# Mutations in a nanobody directed at a carboxymuconolactone decarboxylase-like protein

The target is a bacterial carboxymuconolactone decarboxylase-like domain-containing protein.

Target sequence: MKKYNPRLQAAIFEVVDNQMSAGDPPETKETFERLLGEGFSKEDVKKLIGQAICVEIYCIGKYREEFDRERYIRNLRNLPKEPEE

Starting nanobody, numbered sequentially along the chain: QVQLVESGGGLVQAGGSLRLSCAVSGRDSSINAYGWFRQAPGKEREFVAGILLLMGKTYVADSAKGRFTISRDNAKNSVYLQMDSLKPEDTALYYCAAGEILTERRLRNPEEYDYWGQGTQVTVSS

Structure prediction before any mutation:
């Protein structure tokens, strides 16, 4: 994300935490554990997952799309590769 | 600039149903949530139902759980509140609201919403 916004980052981290607590999608926690095992810090893992969330936020706002669960999950599985629209 | 216009309110007997509509016009690419709130005379606005466009999740206040359903028609740019099994305690002015909200916790807080409709009156007689 080119513009830094501490309030936005905190909200996105809360989204990540909520997904893991709910187990929905289950792939968020799976990705979190996988990236920890690959050597990323907890904060960096949340930032990486946050990039996939930001794709969905962008598409919802810019293109008036509905949330695309399959794209989100595909982007999670490909992390740390940059998420794709 | 975004405008929200509610409709569908009215007088209904207890046990009846109403469907509220919220027509959304204008553009703000930051909007990713909608909520319904209500306000009875002399009381604060309270959360009724909301939808987070991220994940497409809906939430309903405990007092309305099992009776009210929020939905969105993206093609018509409209938000709905289906109200079933209405009670006299549901009597209030009902507002549609929109904002940049990503979590359930903030969805329930009226201060998080940037745009509000004028409200539509719902009156439930016993």
């Amino acid at each position: 994300m080119k513009k830094y916004n501490p309030r936005l980052q905190a909200a996105i981290f809360e989204v990540v935490d909520n997904q893991m607590s709910a187990g929905d999608p289950p792939e968020t926690k799976e990705t979190f554990e996988r990236l920890l095992g690959e050597g990323f810090s907890k904060e960096d893992v949340k930032k990486l997952i946050g990039q996939a969330i930001c794709v969905e936020i962008y598409c919802i706002g810019k293109y008036r799309e509905e949330f695309d669960r399959e794209r989100y999950i595909r982007n999670l599985r490909n992390l740390p590769k940059e998420p794709e629209e | 600039q975004v405008q929200l216009v509610e409709s569908g309110g009215g007088l209904v007997q207890a046990g009846g149903s109403l469907r509220l509509s919220c027509a959304v016009s204008g553009r703000d690419s930051s909007i990713n949530a909608y909520g319904w709130f209500r306000q009875a005379p002399g009381k604060e606005r309270e959360f009724v139902a909301g939808i987070l466009l991220l994940m497409g999740k809906t939430y309903v206040a405990d007092s309305a759980k099992g009776r009210f359903t929020i939905s969105r028609d993206n093609a018509k740019n409209s938000v709905y509140l289906q109200m079933d099994s209405l009670k006299p305690e549901d009597t209030a002015l009902y507002y549609c609201a929109a904002g940049e909200i990503l979590t359930e916790r903030r969805l329930r807080n009226p201060e998080e919403y940037d745009y509000w409709g004028q409200g539509t009156q719902v009156t439930v007689s016993s």

All structures and effects on binding described here are computational predictions, not measurements.

## K57I and R106K

The first variant adds K57I and R106K to the starting nanobody, its parent, and is predicted to bind far worse. In the parent, Lys57 in CDR2 forms a salt bridge with target Asp24, while Arg106 in CDR3 only grazes target Glu14. The variant cannot be placed reliably on the target, plausibly because isoleucine cannot supply that charge pair.

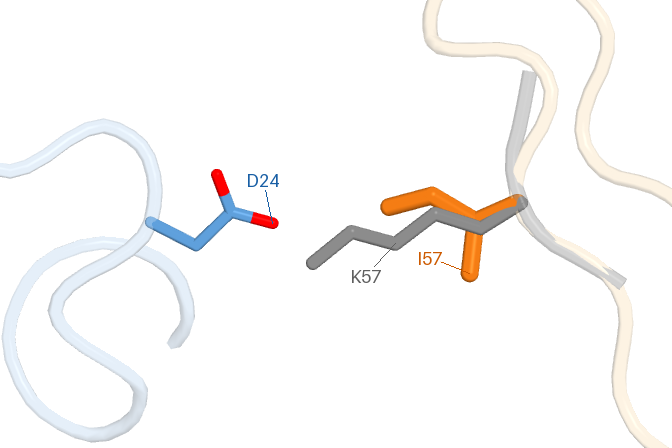
K57I beside target Asp24, overlaid on the parent's pose, with the old side chain gray, the new one orange and target residues blue. Throughout, dashed lines are the polar contacts of just the one model drawn; the description keeps to bonds found in a majority of the models.

## G56W and R105H

With G56W and R105H, predicted affinity is lower. Gly56 in CDR2 brushes target Phe67, whereas tryptophan rests against target Glu66. In CDR3, the salt bridge from Arg105 to target Glu14 becomes a histidine hydrogen bond. Either mutation could be responsible, and neither is kept.

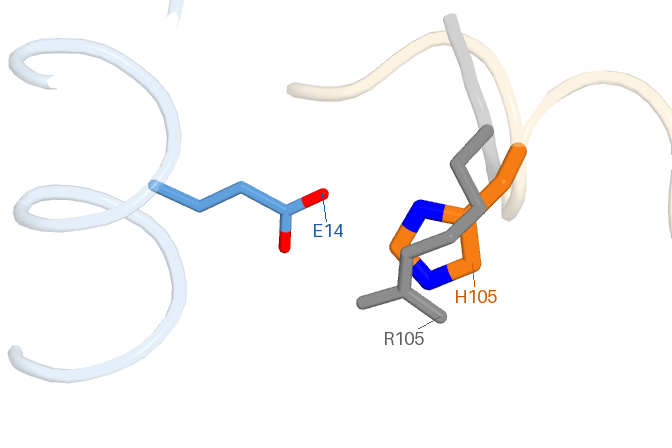
R105H beside target Glu14.

## L54R and R106I

Together, L54R and R106I are predicted to impair binding greatly, leaving no dependable pose. Leu54 in CDR2 lies against target Val15 and Phe67, a nonpolar patch where burying a charge should be costly. That seems a likelier cause than replacing the binder's peripheral Arg106.

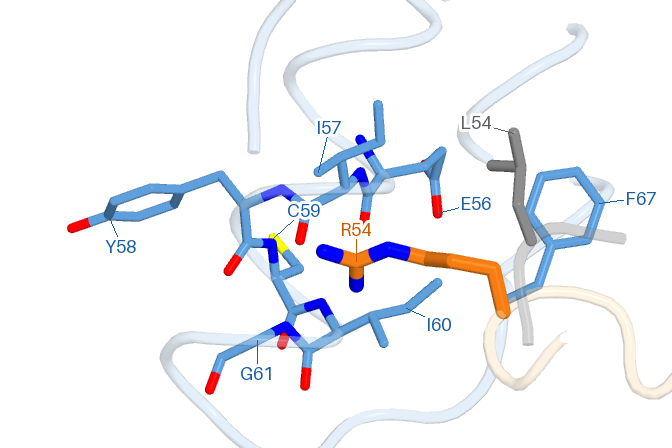
L54R overlaid on the parent's pose, near target Glu56, Ile57, Ile60 and Phe67.

## R27K and L102F

The R27K and L102F variant is a far poorer predicted binder. Arg27 in CDR1 sits against the like-charged target Arg64, and Leu102 in CDR3 meets target Ile57. Lysine keeps the charge, while a rigid ring may fit the leucine's site badly, but the variant's placement is too uncertain to tell.

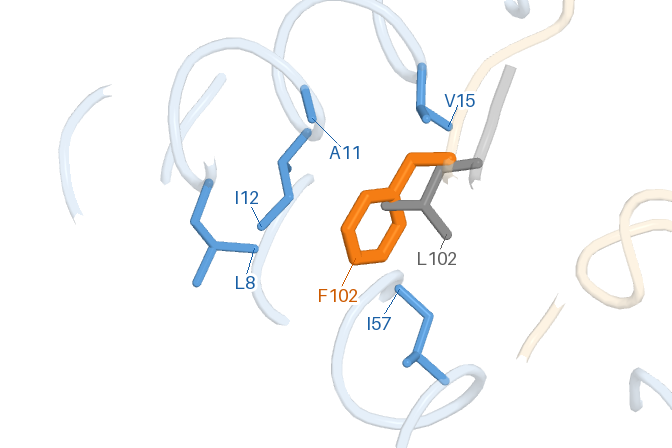
L102F among target Leu8, Ala11, Ile12, Val15 and Ile57.

## M55L

On its own, M55L makes predicted affinity much lower. Met55 in CDR2 nestles against target loop residues Asp24, Pro25 and Phe67, and with leucine no convincing complex emerges. Both side chains are hydrophobic, so shape is the likely difficulty: a shorter, branched leucine may not follow the path of a flexible methionine.

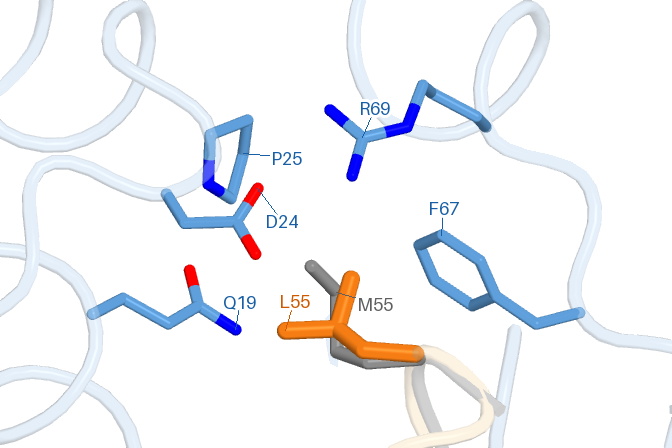
M55L near target Gln19, Asp24, Pro25 and Phe67.

## S29R and N32D

Combining S29R and N32D in CDR1 gives a variant predicted to bind far worse, with no settled pose. The parent's Ser29 lies against target Gly61, and its Asn32 skims target Ile57 and Ile60. Arginine may be repelled by target Lys62, and aspartate may be ill suited to the two isoleucines.

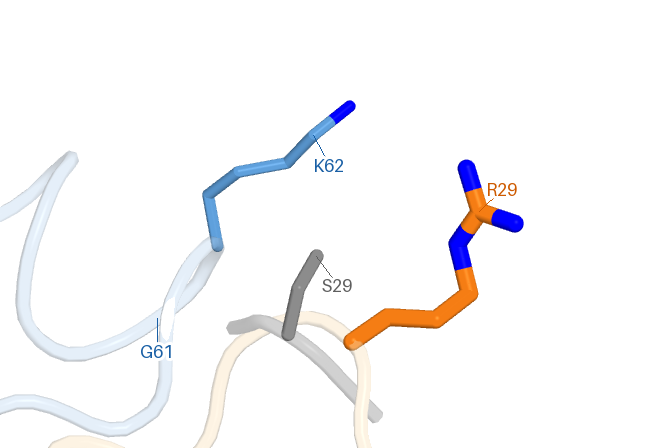
S29R overlaid on the parent's pose, beside target Gly61 and Lys62.

## N32A and L102I

The pair N32A and L102I is predicted to impair binding. Binder Ala32 loses the asparagine's faint contacts, while binder Ile102 reaches target Ala11 and Val15 as well as Ile57. A wider set of hydrophobic contacts at one position thus does not guarantee a gain overall.

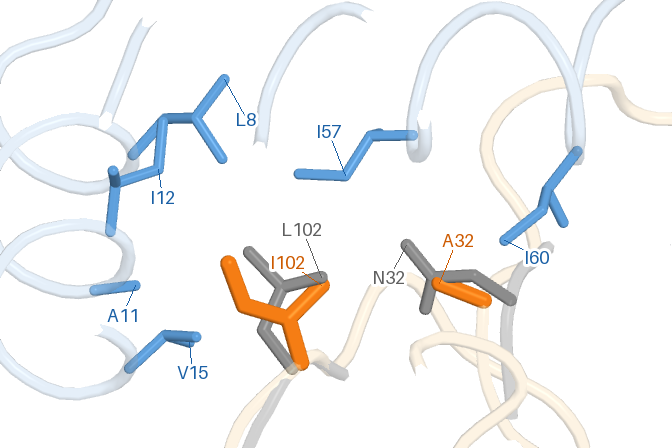
L102I and N32A with target Ala11, Val15, Ile57 and Ile60.

## S29N and M55F

Predicted affinity is far lower with S29N and M55F. No trustworthy pose shows what becomes of the contacts from binder Ser29 to target Gly61, or from binder Met55 to the target's loops. As with M55L, a hydrophobic replacement of a different shape may not fit, although S29N could contribute.

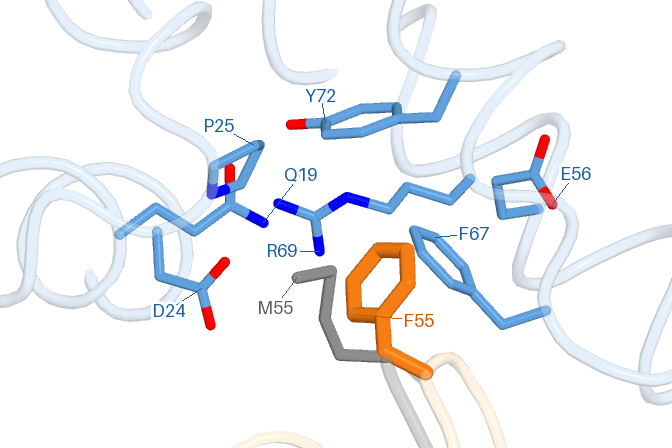
M55F overlaid on the parent's pose, near target Gln19, Asp24, Pro25 and Phe67.

## N32W and M55E

The variant carrying N32W and M55E is a far better predicted binder. Where asparagine hardly reached the target, Trp32 covers target Leu8 and Ile57 and hydrogen bonds to the Ile57 backbone. An indole suits such a site, offering both a broad nonpolar face and a hydrogen bond donor.

Binder Glu55 leaves target Asp24 and Pro25, keeps Phe67 and gains a hydrogen bond to Gln19. Like methionine, glutamate has a flexible, unbranched stem, which may be why it fits. Binder Leu54 also gains contact with target Ile57. The shares of the two mutations cannot be separated here, and both pass into the new parent.

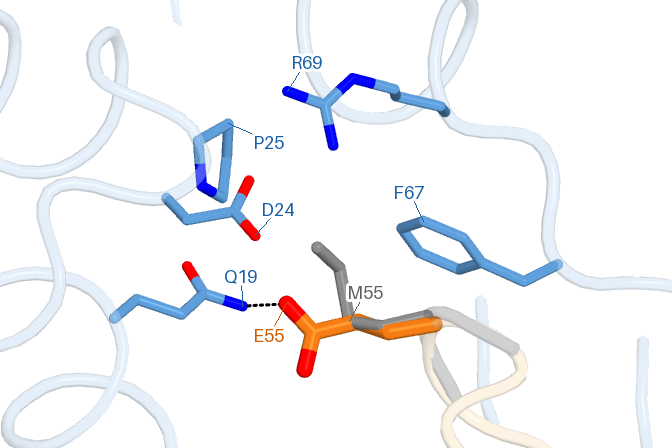
M55E near target Gln19, Asp24, Pro25 and Phe67.

## S29D and G56N

Adding S29D and G56N is predicted to improve binding. Binder Asp29 retains the contact with target Gly61 and forms a salt bridge with target Lys62, whose backbone now accepts a hydrogen bond from binder Arg27. Binder Asn56 only brushes target Glu66 and Phe67, so the charge pair is the likelier source of the gain. This variant becomes the parent.

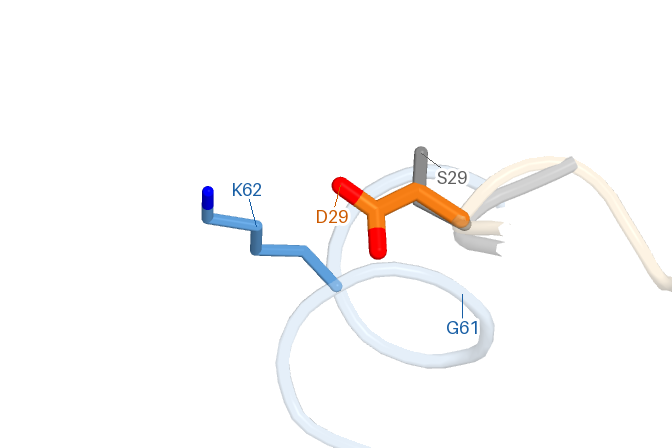
S29D beside target Gly61 and Lys62.

## D29E and L102K

With D29E and L102K, the nanobody is predicted to bind far worse and has no reliable pose. Glutamate preserves the charge that pairs with target Lys62. Binder Leu102, however, lightly touches target Leu8, Ala11, Ile12, Val15 and Ile57, a nonpolar surface that probably cannot compensate for stripping water from a lysine.

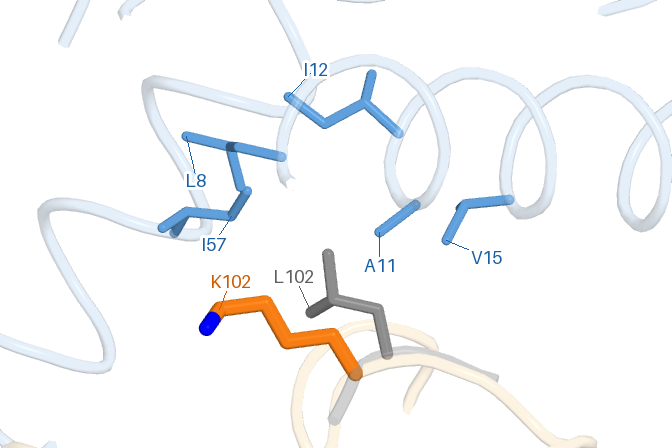
L102K among target Leu8, Ala11, Ile12, Val15 and Ile57.

## W32N and R106L

Introducing W32N and R106L yields a poorer predicted binder. Binder Asn32 gives up the tryptophan's backbone hydrogen bond and its close packing with target Leu8, Ile57 and Ile60, while Leu106 makes no lasting contact. Binder Leu54 shifts from target Ile57 to Ile53, and binder Leu102 gains target Ala11. Loss of the indole is the probable cause.

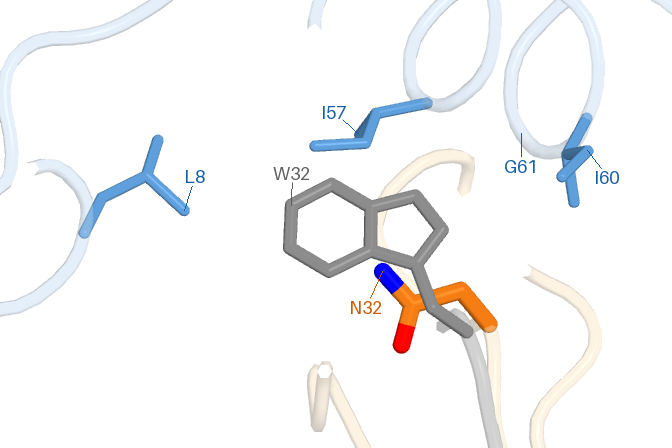
W32N near target Leu8, Ile57, Ile60 and Gly61.

## T103E and R105H

Predicted affinity is essentially unchanged by T103E and R105H in CDR3. Thr103 rests on target Glu14; glutamate adds contact with target Ala11 but brings a like charge close to Glu14. Binder His105 replaces the salt bridge to that residue with a hydrogen bond, and binder Leu102 gains target Ala11. Extra packing may offset the poorer electrostatics. The parent is retained.

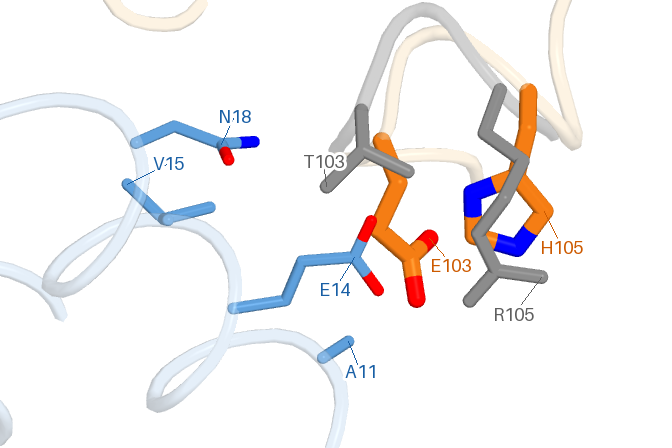
T103E and R105H with target Ala11, Glu14, Val15 and Asn18.

## D29E

Taken alone, D29E leaves predicted binding about the same and is not carried forward. Glutamate reproduces the aspartate's contacts with target Gly61 and Lys62, including the salt bridge. This points to L102K as the damaging mutation in the earlier pair.

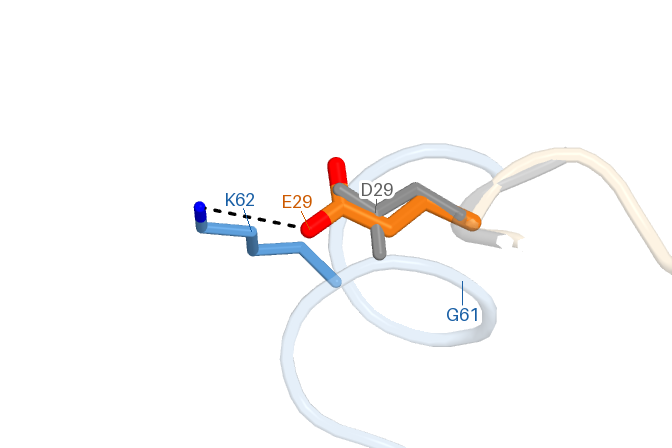
D29E beside target Gly61 and Lys62.

## R106Q

The single mutation R106Q makes predicted affinity higher. Arginine grazes target Glu14 and glutamine grazes target Ala11, so the contacts do not explain the gain. Gln106 is carried forward in the new parent.

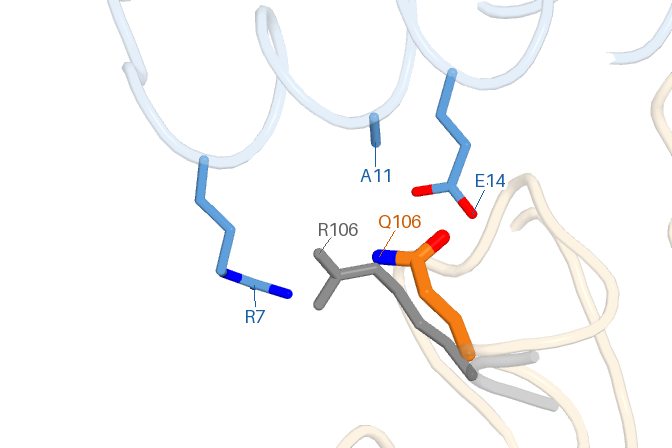
R106Q near target Arg7, Ala11 and Glu14.

## D29S and W32N

The reversions D29S and W32N are predicted to impair binding severely. Binder Ser29 keeps target Gly61 but loses Lys62, and binder Asn32 merely skims target Ile57 and Ile60. In CDR2, Leu54 also loses target Ile57 and Phe67, and Glu55 its hydrogen bond to target Gln19, suggesting that CDR1 helps seat the neighbouring loop.

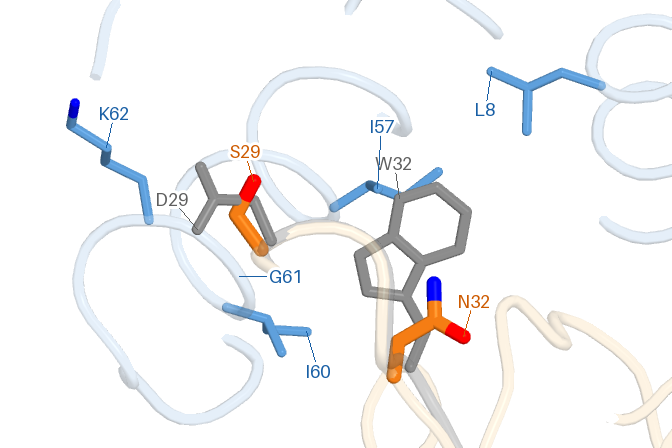
W32N and D29S with target Leu8, Ile57, Ile60, Gly61 and Lys62.

## N56F and T103N

A variant with N56F and T103N is predicted to bind much worse. The parent's Asn56 lies at the edge of target Glu66 and Phe67, and its Thr103 against target Glu14. With no credible pose for the variant, the cause remains unclear.

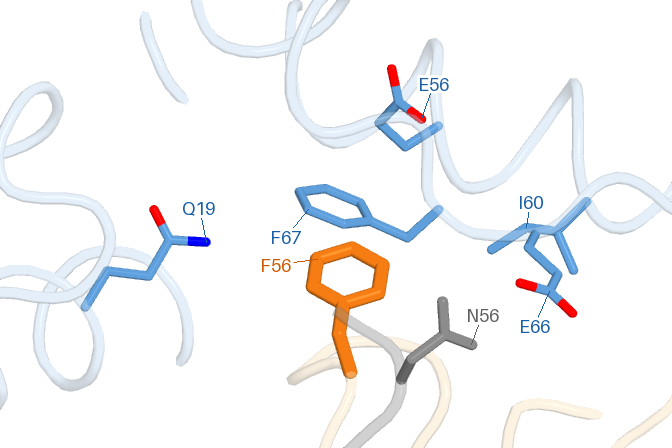
N56F near target Ile60, Glu66 and Phe67.

## D29F and E55G

After D29F and E55G, predicted affinity is much lower. Binder Phe29 still lies against target Gly61 and Lys62 but cannot form a salt bridge. Binder Gly55 loses target Gln19 and scarcely reaches Phe67, and a hydrogen bond from binder Glu100 to target Asn5 disappears. The ring's packing apparently cannot make up for these losses.

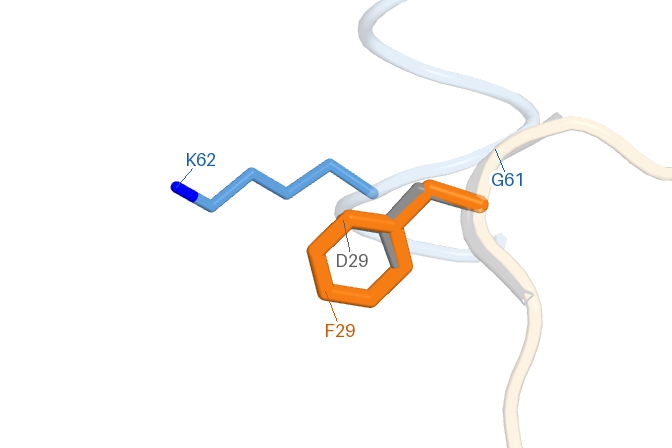
D29F beside target Gly61 and Lys62.

## D29A and L102E

The mutations D29A and L102E produce a far poorer predicted binder with no well-defined pose. Alanine cannot pair with target Lys62, and glutamate puts a charge where leucine met target Ile57. Both changes plausibly contribute.

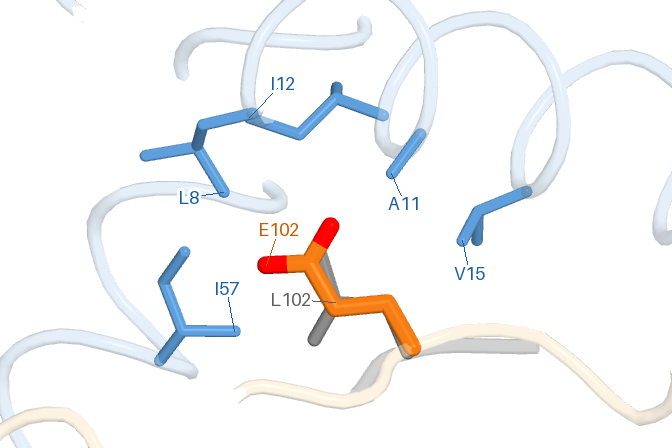
L102E overlaid on the parent's pose, among target Leu8, Ala11, Ile12, Val15 and Ile57.

## The combination of S29D, N32W, M55E, G56N and R106Q

The best design is the parent produced by R106Q. It carries these five mutations, has a confidently modelled interface and is predicted to bind far better than the starting nanobody.

Final sequence: QVQLVESGGGLVQAGGSLRLSCAVSGRDDSIWAYGWFRQAPGKEREFVAGILLLENKTYVADSAKGRFTISRDNAKNSVYLQMDSLKPEDTALYYCAAGEILTERQLRNPEEYDYWGQGTQVTVSS

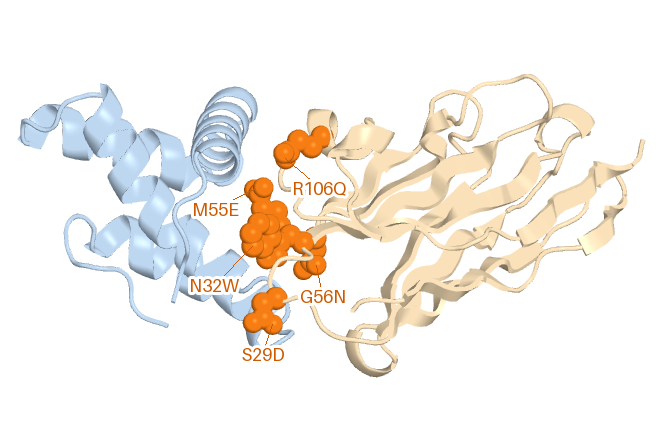
The final complex, with the target pale blue, the binder pale orange and side chains that differ from the start as orange spheres.

The predictions favor a hydrophobic centre ringed by polar partners. At the centre, binder Trp32 covers target Leu8, Ile57 and Ile60 and bonds to the Ile57 backbone, while binder Leu53, Leu54 and Leu102 together meet target Val15, Ile57, Ile60 and Phe67. At the rim, they favor either acidic residue at binder position 29, facing target Lys62, and a flexible side chain with a polar tip at position 55, reaching target Gln19.

The modelled rim also includes salt bridges from binder Lys57, Arg105 and Glu112 to target Asp24, Glu14 and Arg7, respectively, although histidine can replace Arg105 alongside T103E. Binder Arg27, Asn74 and Glu100 add hydrogen bonds, and glutamine is preferred to arginine at position 106.

The clearest choice to avoid is leucine at binder position 55. On evidence from paired mutations, the predictions also disfavor phenylalanine or glycine there, a charge at position 54 or 102, a ring at 102, a small residue at 32, and removal of the charges at 29 and 57.